# Side-chain replacements in a minibinder against a DUF4913 domain-containing protein

The target is a DUF4913 domain-containing protein from Mycobacteriales.

Target sequence: MSDKFTPGPFAWPHLDETAANELWTELIEWVAWLRERYALREIRPCWFHHGSMVEELTAAMSAWKATYARTKDTHYSTGPAYWHQQVLAPMLGRFRTSAEFETCTGARCDYQEKPRPVLDDLAEFIAADIANRSTFGSRSGPDAPKPASVDVATMMGYIDQGEAEPEDPADEFSPVRWEGRRWEISDDTGDYHPVD

Starting binder sequence: SLAEELQAIAERMLATISERFDAAGGGDPDYEAGKAQVKAEFRKNFAIILEEPDPVKRRNYGYRLVVFMHRMILVVLEKAERARRAR

Co-folded model of the target and the binder:
């Protein structure tokens, strides 16, 4: 992807001290209004200790302000109804049912944000996943050097893609036509080698 | 799972290579060299197959590689026997 992510003002991980202070100031004021206006018990007094709650409330505030911002359109809009039905209500449902709030009360929050462990094979899994996203084998673009030999597994991939064709359709390990040349498996190496 | 099946194929193939070469000429230098050659060729091609992102295709390539390896065992066993007799 050639377009780099340019973070906006609500992208918490990318905020510097000044931007974070501005967002907290705005969010605290809005959440306080929201809690009072709707008498919400789901937004607990400890909401700011819960990173997921902070993220959802930030998104809800952004959507609310976009919805209620003055426009040149008519006095009437479906946006406020959509915000209540599609943003507020589902968010409150998630807050009511989240297990991380089981021990939080109006006076106490036992929540401790802990790193969730990942399996210790993460780097290994990522490397394998990235390697598997290329075409099968060590396939390269048209500018790659032509190989002196081709592994059997790599040639299987070329055959399946229609790039190579075995001379005997009943025996995929018979000599193959690939890149305008004839290739045979060498008894000495077990790899395909050109025979011209 | 398909991943577990593919791993079992690799383990069985390596065991089969050892069994065939050890039964035919265990301890003989040409047979030991042939065994090492066949195992190395299997490991190299198996690593390539693991790069296939589609797990069903990966398994298919694994079985086709096993077919090839059985042919290679026969060829390399014959080569080892010829080399031993030439000594």
């Amino acid at each position: 992807m050639s377009d780099k992510f340019t973070p906006g003002p609500f992208a918490w991980p990318h905020l510097d001290e000044t931007a974070a202070n501005e967002l907290w100031t705005e969010l605290i004021e809005w959440v306080a209004w929201l809690r009072e206006r709707y008498a919400l018990r789901e937004i607990r007094p400890c909401w700011f200790h819960h990173g997921s709650m902070v993220e959802e409330l930030t998104a809800a505030m952004s959507a609310w302000k976009a919805t209620y911002a003055r426009t040149k359109d008519t006095h009437y809009s479906t946006g406020p109804a959509y915000w209540h039905q599609q943003v507020l209500a589902p968010m409150l449902g998630r807050f009511r049912t989240s297990a991380e709030f089981e021990t939080c009360t109006g006076a106490r929050c036992d929540y401790q944000e802990k790193p969730r462990p990942v399996l210790d094979d993460l780097a290994e899994f990522i490397a394998a996943d990235i390697a598997n996203r290329s075409t099968f084998g060590s396939r390269s673009g048209p500018d790659a050097p032509k190989p002196a030999s081709v592994d059997v597994a790599t040639m299987m991939g070329y055959i399946d893609q229609g790039e190579a064709e075995p001379e005997d359709p009943a025996d995929e390990f018979s000599p193959v036509r690939w890149e305008g040349r004839r290739w045979e498996i060498s008894d000495d190496t077990g790899d395909y080698h050109p025979v011209d | 799972s398909l991943a577990e099946e593919l791993q079992a194929i690799a383990e069985r193939m390596l065991a089969t290579i050892s069994e065939r070469f050890d039964a035919a000429g265990g301890g003989d230098p040409d047979y030991e060299a042939g065994k090492a050659q066949v195992k190395a060729e299997f490991r190299k091609n198996f690593a390539i197959i693991l790069e296939e992102p589609d797990p069903v295709k990966r398994r298919n390539y694994g079985y086709r590689l096993v077919v090839f390896m059985h042919r290679m065992i026969l060829v390399v066993l014959e080569k080892a026997e010829r080399a031993r007799r030439a000594r």

All structures and outcomes described here are computed predictions, and none has been tested experimentally.

## Glu52Gln + Tyr61Gln

The Glu52Gln + Tyr61Gln mutant is expected to be a much weaker binder than the template, meaning the best design so far, here the starting sequence. In the template, Tyr61 on helix 3 lies against target Met156 and Asp160 and hydrogen-bonds to the latter, while loop residue Glu52 makes no lasting contact. The mutant cannot be placed reliably on the target. Loss of the aromatic ring is a plausible cause, but the replacements are not separated.

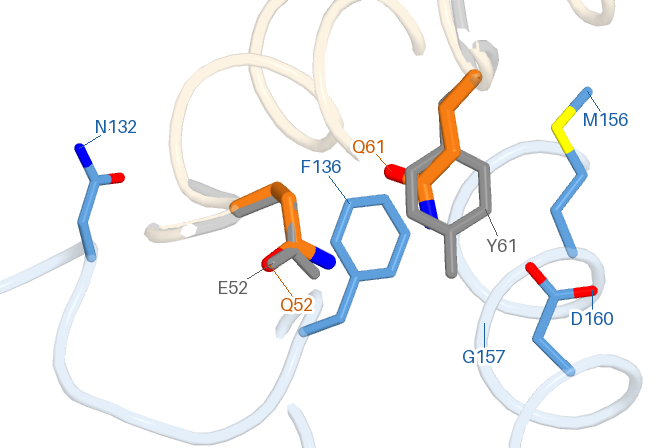
Tyr61Gln and Glu52Gln overlaid on the template pose near target Phe136, Met156 and Asp160, with old side chains gray, new ones orange and target residues blue. In every panel, a dashed line is a polar contact in that particular model; some don't hold up in repeat predictions, and the text doesn't count them.

## Tyr61Gln + Val75Thr

Pairing Tyr61Gln with Val75Thr also has a strongly negative predicted effect. Binder Val75, farther along helix 3, rests against target Asp187 in the template. Again no dependable pose emerges, which casts suspicion on the glutamine that both mutants share.

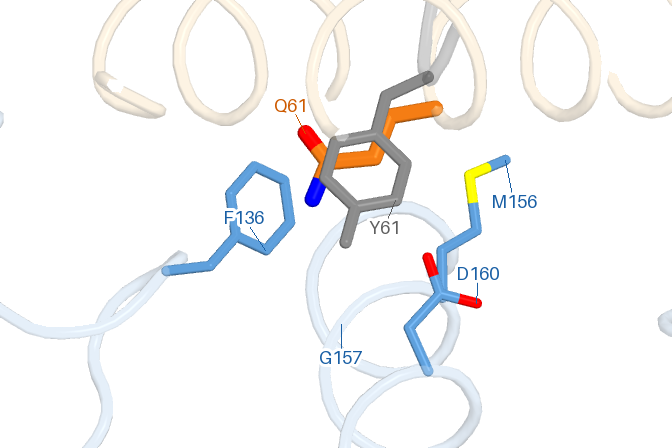
Tyr61Gln overlaid on the template pose, with target Met156 and Asp160.

## Lys57Leu

Lys57Leu underperforms severely in silico. Binder Lys57, on helix 3, has no stable target contact, yet the leucine mutant lacks a credible binding mode. The contacts do not explain this, although losing a positive charge may weaken longer-range attraction to an acidic surface.

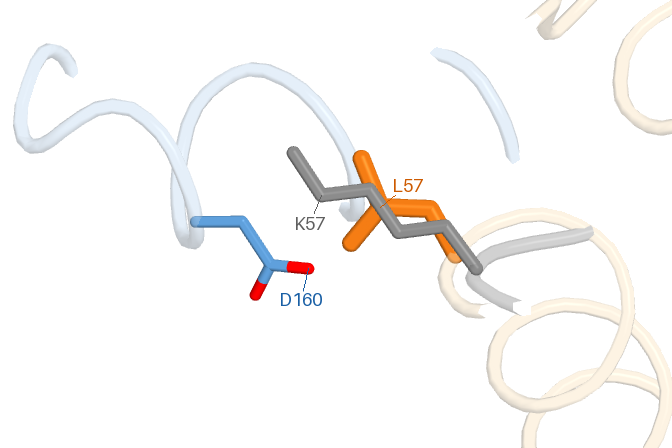
Lys57Leu overlaid on the template pose, with target Asp160.

## Val75Thr

Alone, Val75Thr leaves the modelled interface essentially unchanged and is not adopted. Threonine has valine's branched shape and meets target Asp187 as valine does, with no evident benefit from its hydroxyl. This points to Tyr61Gln as the damaging member of the earlier pair.

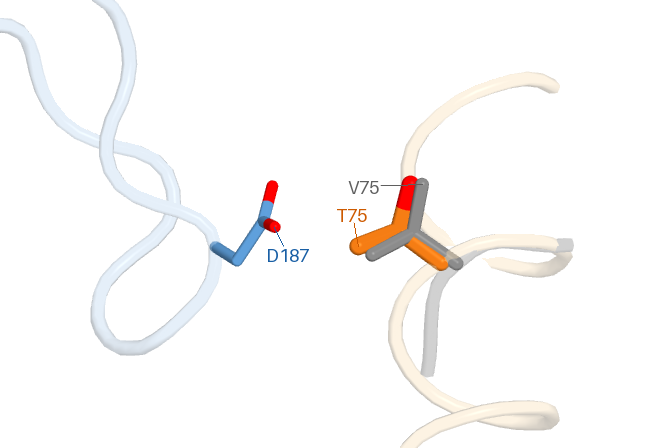
Val75Thr beside target Asp187.

## Glu52Val + Arg64Ile

With Glu52Val + Arg64Ile, the modelled interface deteriorates sharply. The template's Arg64, on helix 3, lies against target Met156 and forms salt bridges with Asp160 and Glu172. Isoleucine cannot pair with either acid, which may be why no reliable complex is predicted, though the loop replacement could contribute.

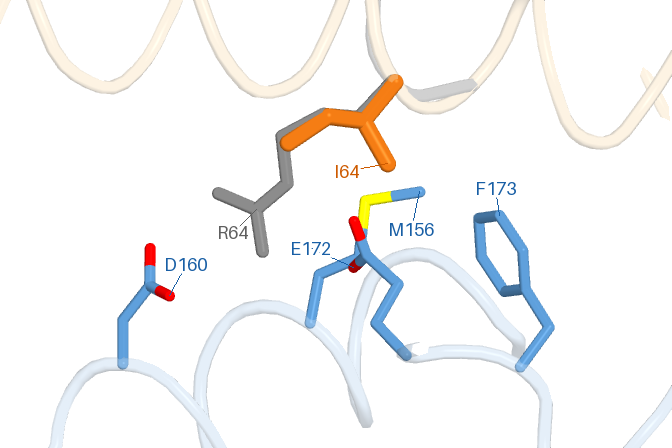
Arg64Ile overlaid on the template pose, with target Met156, Asp160 and Glu172.

## Tyr61Leu + Val75Thr

Tyr61Leu + Val75Thr is expected to give a much weaker binder. Its placement on the target is uncertain, but leucine cannot supply the hydrogen bond that binder Tyr61 donates to target Asp160. Since Val75Thr alone is neutral, position 61 is the likelier source of the loss.

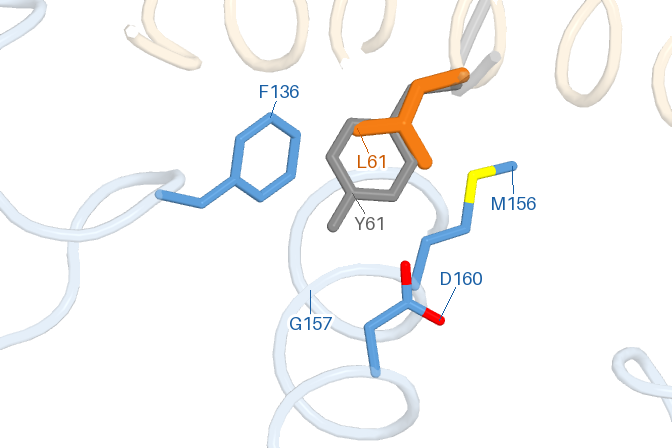
Tyr61Leu overlaid on the template pose, with target Met156 and Asp160.

## Tyr61Leu + Arg71Lys

The predicted effect of Tyr61Leu + Arg71Lys is negative, though less severe. Binder Leu61 keeps contact with target Met156 but loses Asp160. On the same helix, Lys71 preserves the arginine's salt bridge to target Asp171 and also meets Phe173.

The binder shifts: its Gln37 moves a hydrogen bond from the backbone of target Asp188 to that of Asp187, and its Glu41 engages target Thr189 and Gly190. These adjustments apparently fail to make up for what the pair removes.

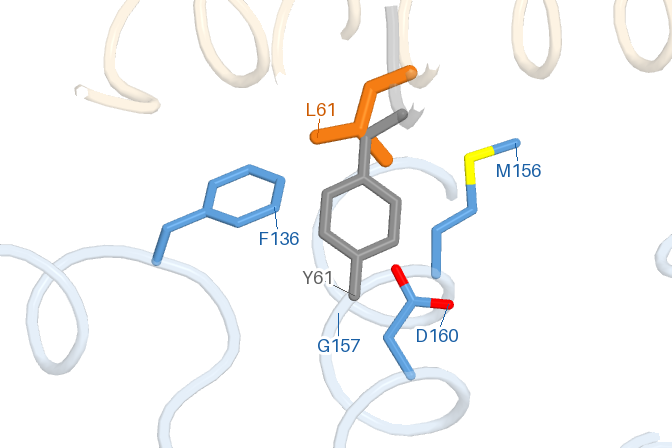
Tyr61Leu with target Phe136, Met156 and Asp160.

## Ile49Tyr

The Ile49Tyr mutant falls far short of the template in silico. Binder Ile49, on helix 2, sits against the small Ala153 of a target helix. A bulky tyrosine may not fit there, although without a trustworthy pose this remains an inference.

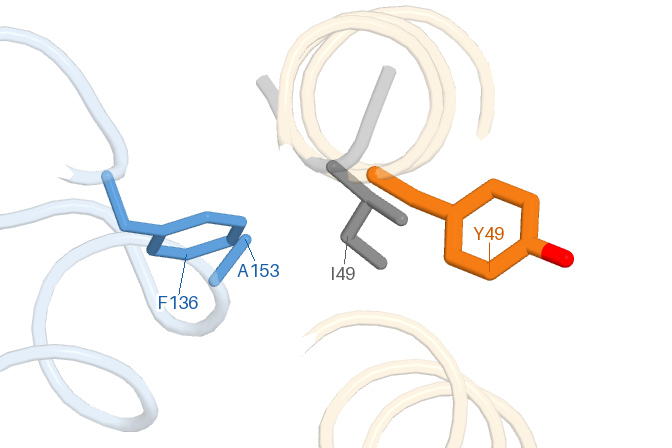
Ile49Tyr overlaid on the template pose, with target Phe136 and Ala153.

## Met72Arg + Val76Gln

With Met72Arg + Val76Gln, the modelled interface improves greatly, and this mutant becomes the template. On binder helix 3, Met72 only grazes target Thr189 and Gly190, and Val76 has no regular partner. Both new side chains hydrogen-bond to the backbone of target Asp187, and Arg72 also lies against Asp187 and Gly190.

Elsewhere, binder Arg64 gains packing with target Glu172 and binder Glu41 is no longer close to the like charge of target Asp191, while binder Tyr61 loses its packing with Asp160 but keeps the hydrogen bond. Long polar side chains seem well suited to the exposed backbone of the target's Asp187 loop, but neither replacement can be credited alone.

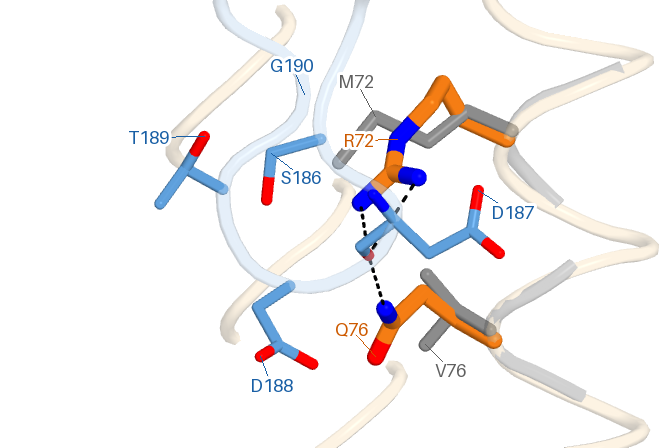
Met72Arg and Val76Gln with target residues Ser186 to Gly190.

## Arg71Glu

Arg71Glu underperforms the new template in silico. The binder loses its salt bridge to target Asp171, and the glutamate finds no other partner, as expected when an acid replaces a base opposite another acid.

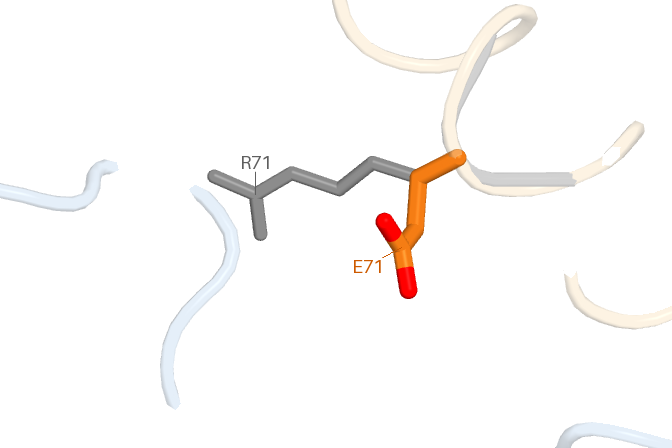
Arg71Glu with the template overlaid on the mutant pose and no target residue near enough to draw.

## Ile48His + Lys79Glu

A strongly negative predicted effect follows from Ile48His + Lys79Glu. Binder Ile48, on helix 2, nestles against target Asp151 and Ala153. Histidine touches and hydrogen-bonds to Asp151 but gives up Ala153, and binder Lys44 loses both its packing and its salt bridge with Asp151. On helix 3, Glu79 forfeits the lysine's salt bridge to target Asp188. Either lost charge pair could contribute.

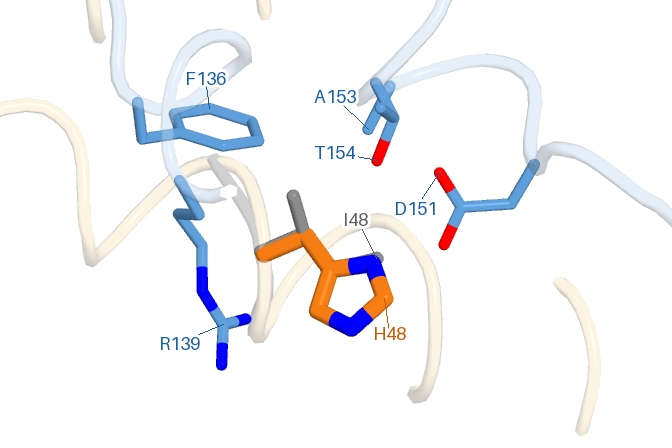
Ile48His near target Asp151 and Ala153, with the template overlaid on the mutant pose.

## Ala36Asp

Ala36Asp makes no appreciable difference in silico and is not carried forward. Neither side chain at this position on binder helix 2 engages the target, so an added negative charge appears tolerable away from the contact surface.

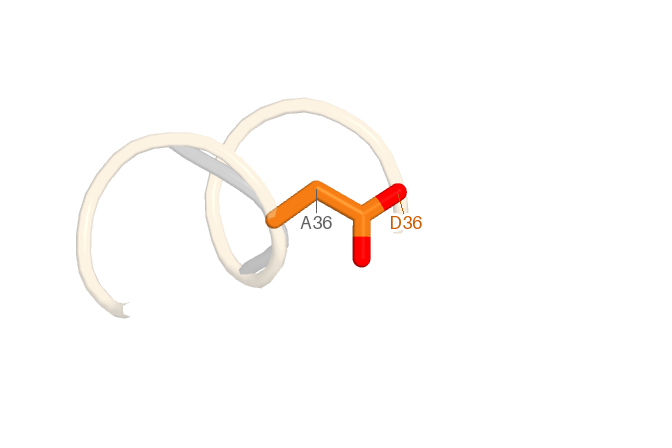
Ala36Asp with the template overlaid on the mutant pose and no target residue within drawing range.

## Ile48Ala + Phe68Tyr

The Ile48Ala + Phe68Tyr mutant is expected to be a far weaker binder. On binder helix 3, Tyr68 retains the phenylalanine's contacts with target Val152, Phe173 and Ile185 and adds a hydrogen bond to the Gly190 backbone. Binder Ala48, however, scarcely reaches target Asp151 and Ala153.

The binder also loses the hold of Lys44 on target Asp151 and the hydrogen bond from Tyr61 to target Asp160. Reduced bulk at position 48 may be responsible, but an adjustment around the new hydroxyl cannot be excluded.

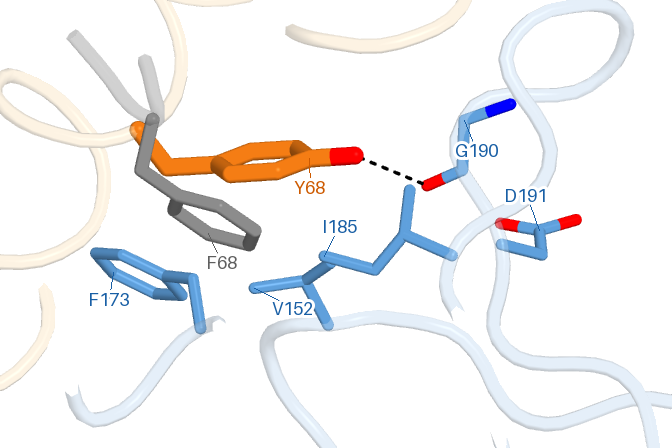
Phe68Tyr among target Val152, Phe173, Ile185 and Gly190.

## Asn45Met

Asn45Met causes a large deterioration of the modelled interface. Binder Asn45, on helix 2, hydrogen-bonds to the backbone of target Val152 and Ala153, whereas methionine merely touches these residues. Binder Lys44 disengages from target Asp151 and binder Arg72 loses packing with target Asp187, although binder Val67 now meets target Phe173. The amide probably holds the binder in register in a way that hydrophobic contact cannot.

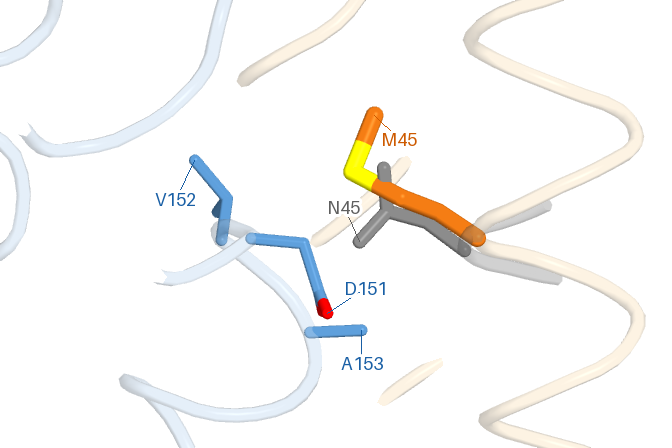
Asn45Met with target Asp151, Val152 and Ala153.

## Glu41Lys + Ile48Gly

In silico, Glu41Lys + Ile48Gly underperforms by a wide margin. Where Glu41 on binder helix 2 only brushes the target, lysine hydrogen-bonds to the Thr189 backbone, lies against Gly190 and pairs with Asp191. Binder Gly48, lacking a side chain, loses target Asp151 and Ala153 and just skims Phe136.

Binder Tyr61 and Val67 gain packing, but Lys44 loses its salt bridge to target Asp191, Ile49 leaves target Ala153, and Arg72 no longer rests against target Asp187. The glycine may therefore mask a useful lysine, which is not tested alone.

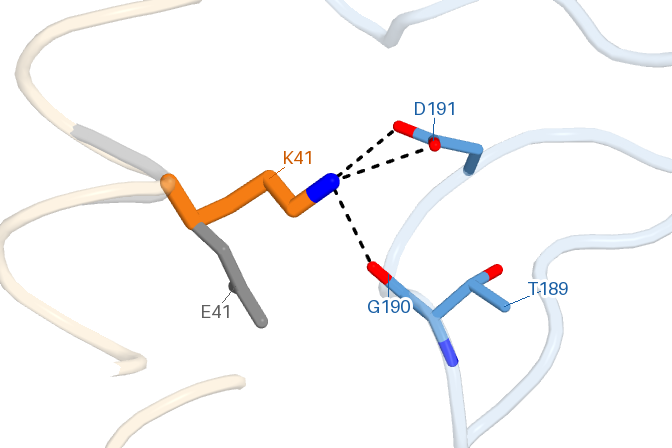
Glu41Lys near target Thr189, Gly190 and Asp191, with the template overlaid on the mutant pose.

## Tyr61Ile + Arg72Lys

For Tyr61Ile + Arg72Lys, the predicted effect is strongly negative, and no convincing complex forms in the model. Isoleucine cannot hydrogen-bond to target Asp160. Lysine keeps the charge of binder Arg72 but may not reproduce its fit against target Asp187 and Gly190. Their separate contributions are unknown.

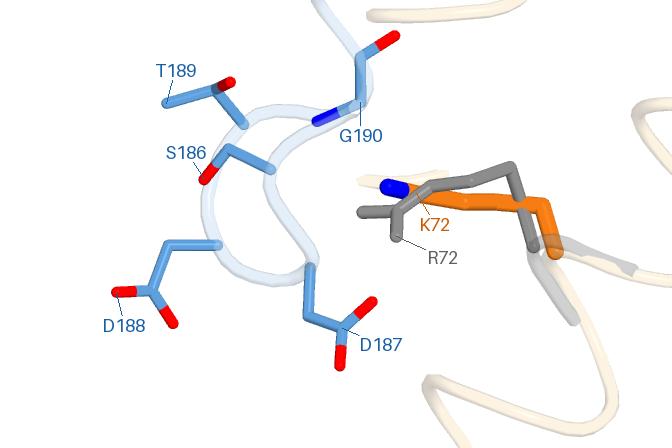
Arg72Lys overlaid on the template pose, with target Asp187 and Gly190.

## Tyr61Arg

Tyr61Arg outperforms the template in silico and is carried forward alongside Met72Arg + Val76Gln. Arginine maintains the contact with target Met156 and exchanges the tyrosine's hydrogen bond to Asp160 for a salt bridge. It appears to satisfy both needs of this site, with a long stem for packing and a charged tip for the acid. Leucine and isoleucine offer only nonpolar surface, and glutamine is shorter and uncharged.

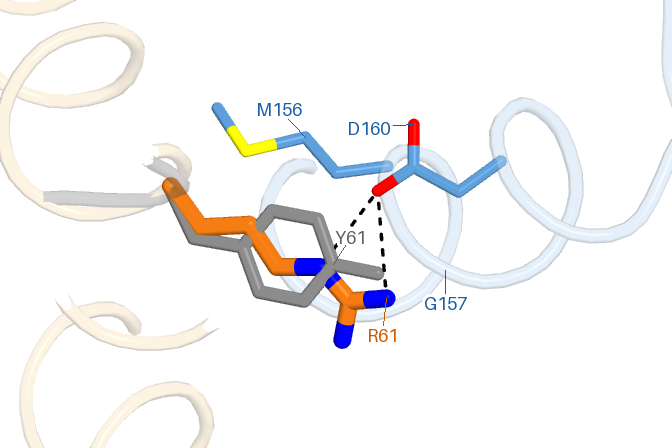
Tyr61Arg near target Met156 and Asp160, with the preceding template overlaid on the mutant pose.

## Arg64Tyr + Arg72Leu

Arg64Tyr + Arg72Leu is expected to bind much more weakly than the updated template, and its pose is unresolved. Tyrosine lacks the charge with which binder Arg64 bridges target Asp160 and Glu172, and a leucine side chain cannot hydrogen-bond to the target's Asp187 backbone. Removing both arginines plausibly costs too much against such an acidic surface.

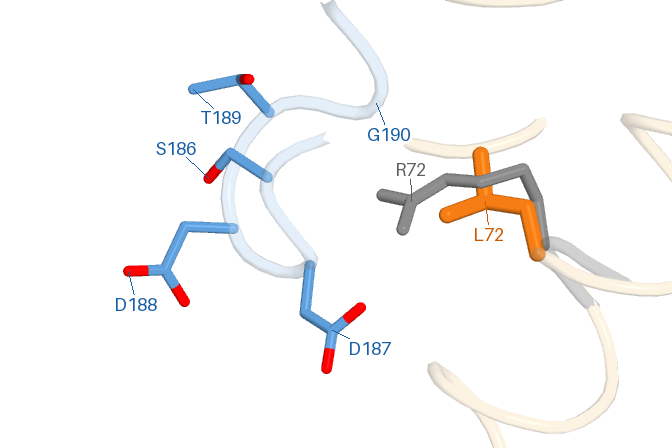
Arg72Leu overlaid on the template pose, with target Asp187 and Gly190.

## The final design and what the target favors

The best design is Tyr61Arg + Met72Arg + Val76Gln. Its interface is predicted with confidence, and it is expected to be a much stronger binder than the starting design.

Final binder sequence: SLAEELQAIAERMLATISERFDAAGGGDPDYEAGKAQVKAEFRKNFAIILEEPDPVKRRNRGYRLVVFMHRRILVQLEKAERARRAR

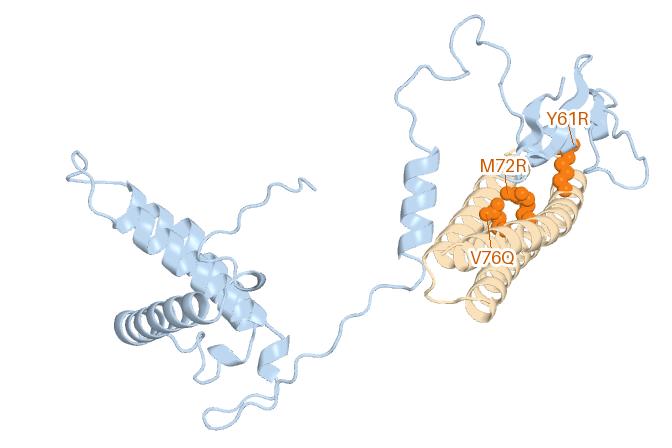
The final complex, with the target pale blue, the binder pale orange and the side chains of Tyr61Arg, Met72Arg and Val76Gln as orange spheres.

The predictions favor positive side chains opposite the target's acids. Binder Lys44 pairs with target Asp151 and Asp191, Arg61 with Asp160, Arg64 with Asp160 and Glu172, Arg71 with Asp171, and Lys79 with Asp188. Arginine seems especially apt at positions 61 and 64, where it also covers target Met156.

They also favor polar side chains that reach the target backbone: binder Asn45 at target Val152 and Ala153, and binder Arg72 and Gln76 together at target Asp187. Nonpolar packing completes the interface, with binder Ile48 and Ile49 around target Ala153 and binder Phe68 against target Val152, Phe173 and Ile185. Binder position 75 accepts threonine and position 36 aspartate, without gain.

On the evidence of single replacements, the predictions disfavor methionine at binder position 45, tyrosine at 49, leucine at 57 and an acid at 71. Paired replacements argue, less directly, against replacing Ile48, placing glutamine or an aliphatic residue at 61, giving up Arg64 or Arg72, and reversing the charge at 79. Several mutants gain a hydrogen bond yet fare far worse in silico, so a new contact is best judged by whether the existing ones survive it.